# Shaping a helical minibinder against UPF0122 protein DBX57_03465

A cysteine, in the company of tyrosines and leucines, marks the binding site on UPF0122 protein DBX57_03465 from Bacillota. The site is mostly helical, with charged side chains around its nonpolar ones, and an 86-residue minibinder meets it with its first and third helices.

Target sequence: MKHDALTMALLYDYYGELLTEKQRTCFDLYYNQDLSLSEIAEDLGVTRQGVHDTLARAEAQLRDFEEKTGCIAREEAVRAACGQIGAAAHALLAVPGAEEAARQILAAVDKIKE

Starting binder: SLAYRLRELGILIANLAEIAEERYRELMEEGDEESAERLASLIDEILAYESKALRAAAEGDEELAEEYLEKAIQLMREAFEVINSN

All structures here, and all verdicts on binding, are computed rather than measured. Each step mutates the incumbent, the best design so far, and is compared with it.

## 1. What happens with Arg5 to Lys and Phe80 to Asn?

Binder Arg5, on helix 1, forms a salt bridge with target Glu17, while Phe80, on helix 3, rests against target Leu18, Phe65 and Thr69. The double mutant is predicted to bind worse and is set aside. It cannot be placed reliably on the target. Losing the aromatic ring is a plausible cost, but the two effects cannot be separated.

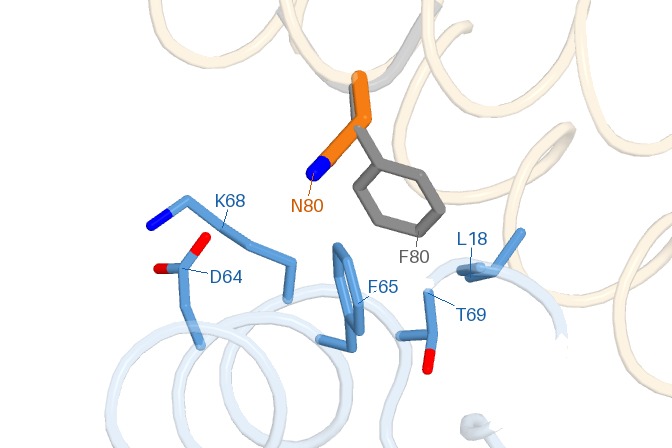
Phe80 to Asn, overlaid on the earlier pose, with the old side chain gray, the new one orange, and target Leu18, Asp64, Phe65, Lys68 and Thr69 blue. Throughout, dashed lines are the polar contacts of just the one model drawn; the text follows the consensus of the predictions, so the two can differ.

## 2. What if Arg5 to Lys comes with Leu12 to Phe?

Arg5 pairs with target Glu17, and Leu12, further along helix 1, touches target Tyr15, Leu18, Thr69 and Cys71. This variant is expected to be a weaker binder, so the start remains the incumbent. Its position on the target is uncertain. Phenylalanine may crowd the site, though the lysine could also be responsible.

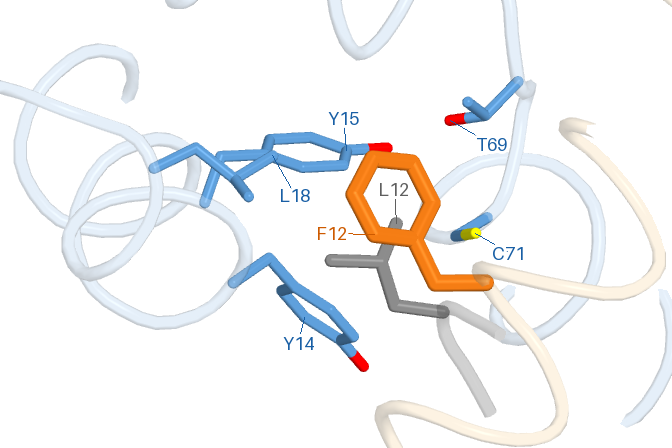
Leu12 to Phe beside target Tyr14, Tyr15, Leu18, Thr69 and Cys71.

## 3. How does Leu12 to Val fare?

The binder's leucine lies against target Tyr15, Leu18, Thr69 and Cys71. With valine there, the design is predicted to bind far better and becomes the incumbent. Val12 contacts target Tyr14, Tyr15 and Cys71, and binder Ile11 now reaches Tyr14 too. The shorter side chain probably lets helix 1 settle more snugly against the tyrosines.

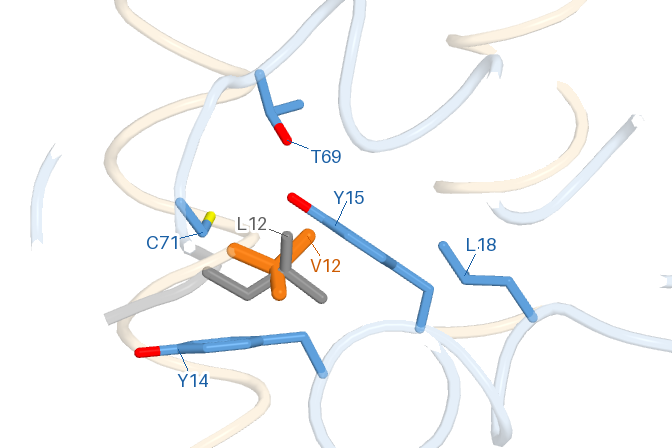
Leu12 to Val among target Tyr14, Tyr15, Leu18, Thr69 and Cys71.

## 4. What does Phe80 to Ile do?

The binder's ring sits on target Leu18, Phe65 and Thr69. A far weaker binder is expected, and Phe80 stays. No dependable model of the complex emerges. Isoleucine is also hydrophobic, so the result suggests that this patch needs the size or flat shape of the ring.

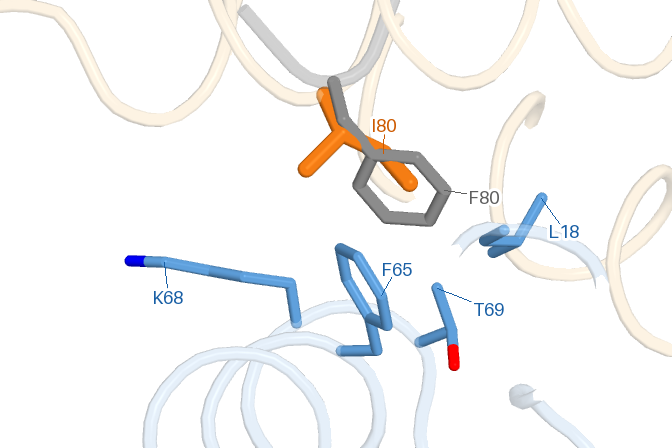
Phe80 to Ile with target Leu18, Phe65, Lys68 and Thr69.

## 5. What about Phe80 to Gln?

This mutation alters the same contact with target Leu18, Phe65 and Thr69. The variant is predicted to bind far worse and is dropped. Its contacts cannot be trusted, but a polar amide is probably a poor cover for a largely nonpolar patch.

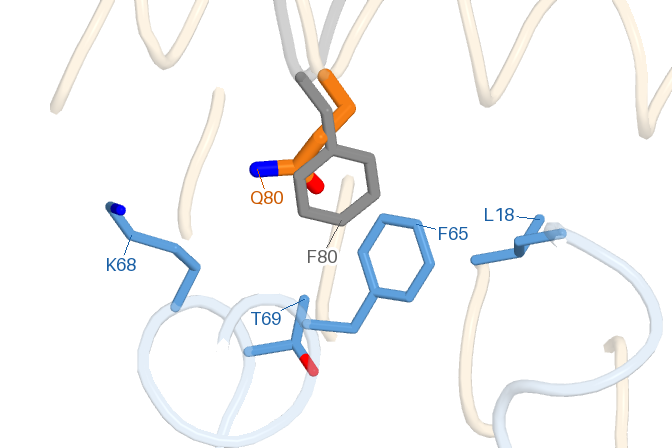
Phe80 to Gln near target Leu18, Phe65, Lys68 and Thr69.

## 6. How do Tyr4 to Lys and Phe80 to Ala act together?

On helix 1, Tyr4 hydrogen-bonds to target Asp13, while Phe80 covers the patch around target Leu18. Changing both is expected to give a far weaker binder, and neither mutation is kept. The bound arrangement is unresolved. Removing the ring could suffice to explain this, so the effect of Lys4 remains unknown.

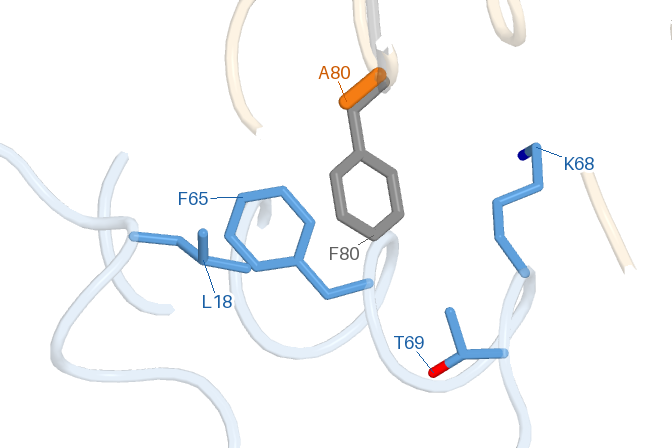
Phe80 to Ala, overlaid on the earlier pose, with target Leu18, Phe65, Lys68 and Thr69.

## 7. What follows from Arg5 to Leu?

The binder's arginine offers a positive charge to target Glu17. The leucine variant is predicted to bind far worse, leaving the incumbent in place. It has no reliable placement on the target, but leucine cannot form a salt bridge, which is the likely cost.

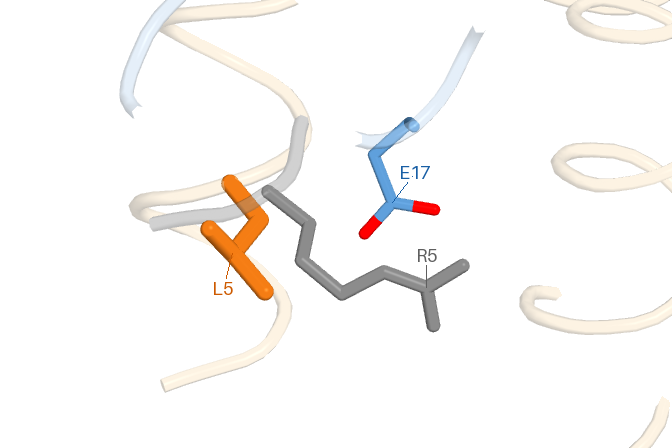
Arg5 to Leu, overlaid on the earlier pose, beside target Glu17.

## 8. What is the effect of Glu8 to Lys?

Glu8, on helix 1, lies close to target Asp13, another negative charge. The mutant is expected to be a far stronger binder and takes over as incumbent. Lys8 forms a salt bridge with Asp13, and it both hydrogen-bonds to and leans on target Tyr14. The gain could come from relieving repulsion, from the new contacts, or from both.

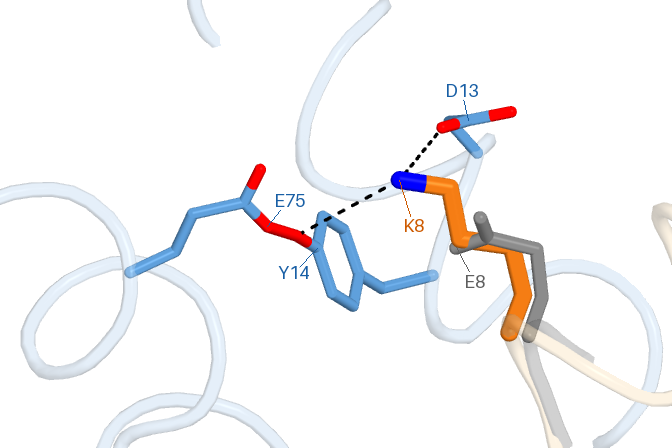
Glu8 to Lys with target Asp13, Tyr14 and Glu75.

## 9. How does Asn84 to Asp compare?

Near the end of helix 3, Asn84 hydrogen-bonds to target Asp64 and Lys68. Predicted binding is about the same, and the mutation is not adopted. Asp84 makes a salt bridge with Lys68 but sits near the negative Asp64, so attraction and repulsion may cancel. Binder Phe80 also gains contact with Lys68.

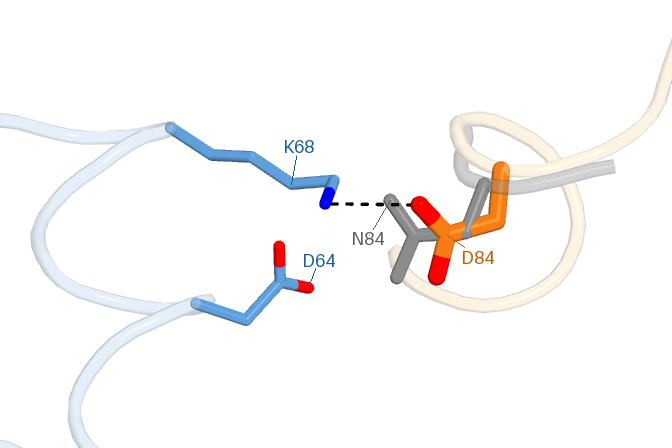
Asn84 to Asp beside target Asp64 and Lys68.

## 10. What comes of Lys52 to Met?

Lys52, on the binder's second helix, has no lasting contact with the target. The variant is predicted to bind about as well as the incumbent, which stays. Methionine finds no steady partner either, presumably because the position lies outside the interface.

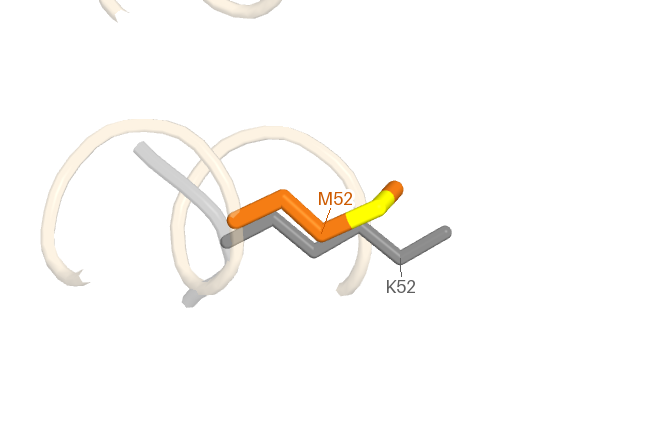
Lys52 to Met, with no target residue near enough to draw.

## 11. What does Asn84 to Ser do?

The binder's asparagine hydrogen-bonds to target Asp64 and Lys68. Serine leaves expected binding essentially unchanged, so Asn84 is retained. Ser84 only grazes those residues, which suggests that the hydrogen bonds add little, perhaps because water can satisfy the same groups.

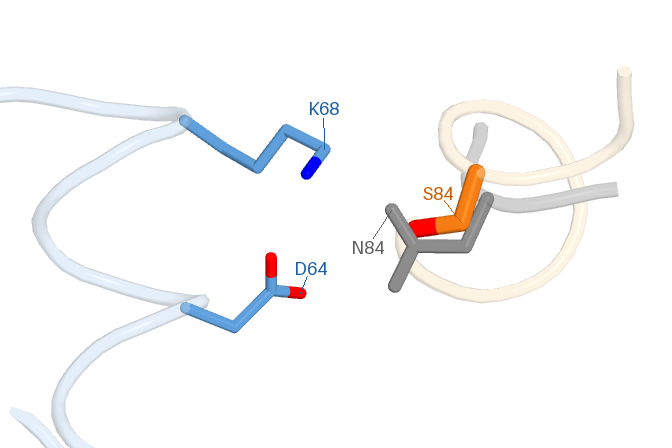
Asn84 to Ser near target Asp64 and Lys68.

## 12. How does Ile19 to Val fare?

Ile19, on helix 1, rests against target Lys68. A binder of similar strength is predicted, and the incumbent holds. Val19 makes only faint contact with target Lys68 and Thr69, and binder Leu9 loses its packing against target Glu17. The full bulk of isoleucine appears unnecessary here.

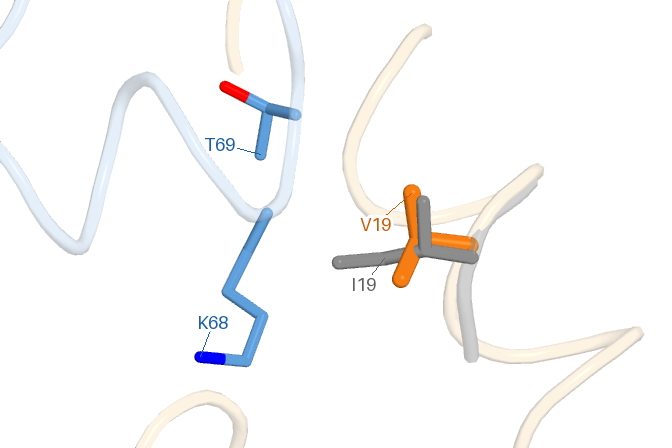
Ile19 to Val with target Lys68 and Thr69.

## 13. What happens with Lys8 to Ile?

Binder Lys8 has a salt bridge to target Asp13, plus a hydrogen bond and packing with target Tyr14. The mutant is predicted to bind about equally well, and lysine stays. Ile8 keeps only the packing, while binder Arg5 and Leu9 lose theirs against target Glu17, as does Ile11 against Tyr14. Since an uncharged residue serves, the gain in step 8 probably owes most to removing glutamate.

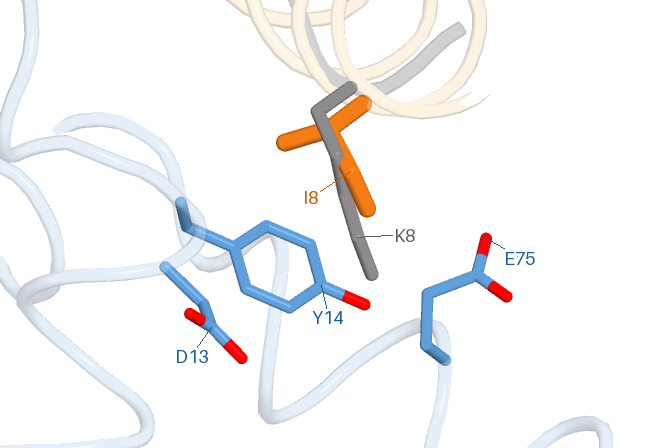
Lys8 to Ile beside target Asp13, Tyr14 and Glu75.

## 14. What about Arg5 to Tyr?

In the incumbent, Arg5 lies along target Glu17 and forms a salt bridge with it. Tyrosine is expected to make a far weaker binder and is rejected. It scarcely reaches Glu17, and packing is lost between binder Leu9 and Glu17 and between binder Ile83 and target Lys68. As with leucine, the missing charge pair is the likely cause.

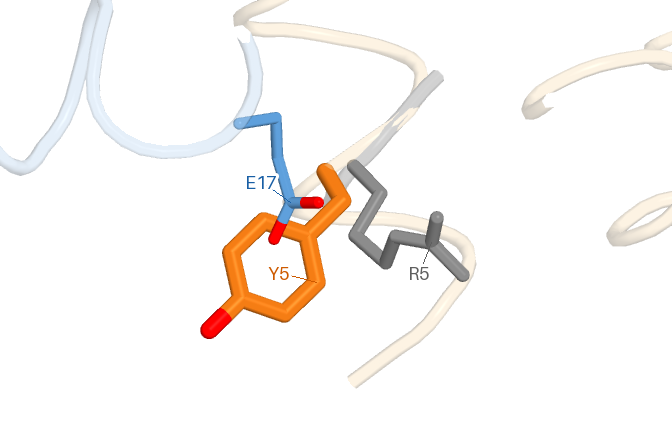
Arg5 to Tyr next to target Glu17.

## 15. How do Ile19 to Ala and Glu22 to Arg act together?

Ile19 touches target Lys68, whereas Glu22, a turn further along helix 1, has no steady target partner. The pair is predicted to bind better, and both mutations enter the incumbent. Ala19 and Arg22 merely brush Lys68, but binder Leu16 now meets target Thr69. A small shift of the helix may be responsible, though neither mutation can be credited alone.

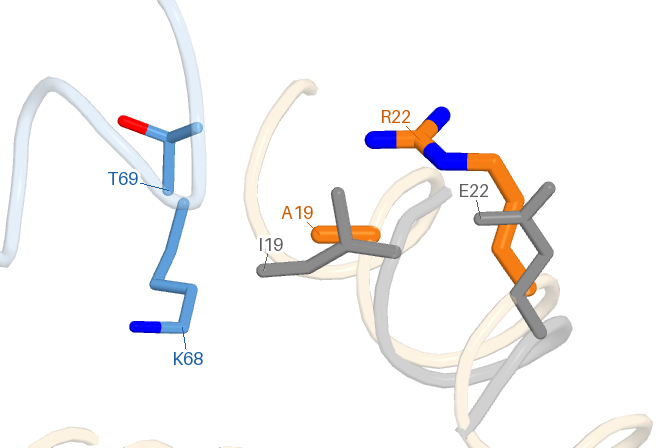
Ile19 to Ala and Glu22 to Arg with target Lys68 and Thr69.

## 16. What is the effect of Asn15 to Arg?

Asn15, on helix 1, contacts target Thr69 and Cys71 and hydrogen-bonds to target Arg74. Predicted binding hardly changes, so asparagine remains. Arg15 keeps the packing and hydrogen-bonds to the backbone of Thr69, but it brings a positive charge near Arg74. Binder Glu18 loses its salt bridge to Arg74, and binder Leu16 its contact with Thr69. The gains and losses seem to balance.

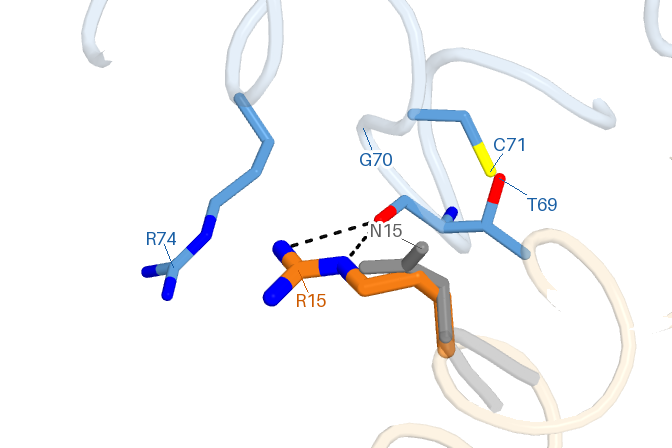
Asn15 to Arg among target Thr69, Gly70, Cys71 and Arg74.

## 17. How does Leu9 to Met compare?

Leu9, on helix 1, sits against target Glu17. The variant is expected to be a comparable binder and is not carried forward. Met9 only skims target Tyr14 and Glu17, suggesting that close packing here matters little.

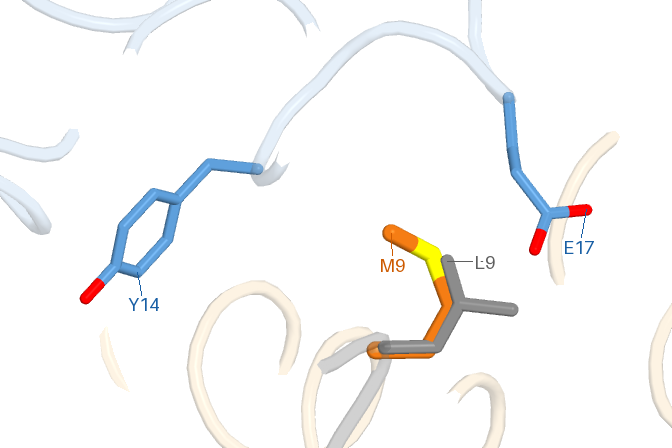
Leu9 to Met near target Tyr14 and Glu17.

## What does this target want from a binder?

The best design overall is the incumbent from step 15, which carries Glu8 to Lys, Leu12 to Val, Ile19 to Ala and Glu22 to Arg. It is predicted to bind far better than the start, and its interface is modelled with confidence.

Final binder: SLAYRLRKLGIVIANLAEAAERRYRELMEEGDEESAERLASLIDEILAYESKALRAAAEGDEELAEEYLEKAIQLMREAFEVINSN

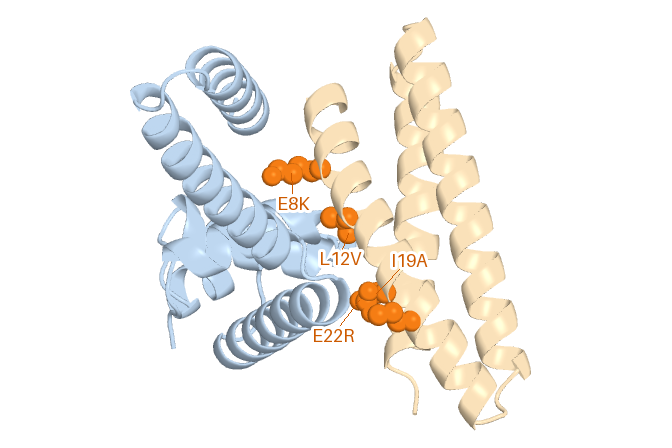
The whole final complex, with the target pale blue, the binder pale orange and the side chains that differ from the start as orange spheres.

On binder helix 3, the predictions favor phenylalanine at position 80, covering target Leu18, Phe65, Lys68 and Thr69. Binder Ile73, Met76 and Arg77 also surround Leu18, and Arg77 hydrogen-bonds to the target backbone there, although no step tests these residues.

On helix 1, they favor a compact valine at position 12, against target Tyr14, Tyr15 and Cys71, and arginine at position 5 to pair with target Glu17. Position 8, facing target Asp13 and Tyr14, accepts lysine or isoleucine. Binder Ala19 and Arg22 are favored as a pair, while positions 9, 15, 52 and 84 tolerate the substitutions tried.

For the best predicted binding, avoid a negative charge at binder position 8, an uncharged residue at 5, a side chain bulkier than valine at 12, and a smaller or polar replacement for the ring at 80.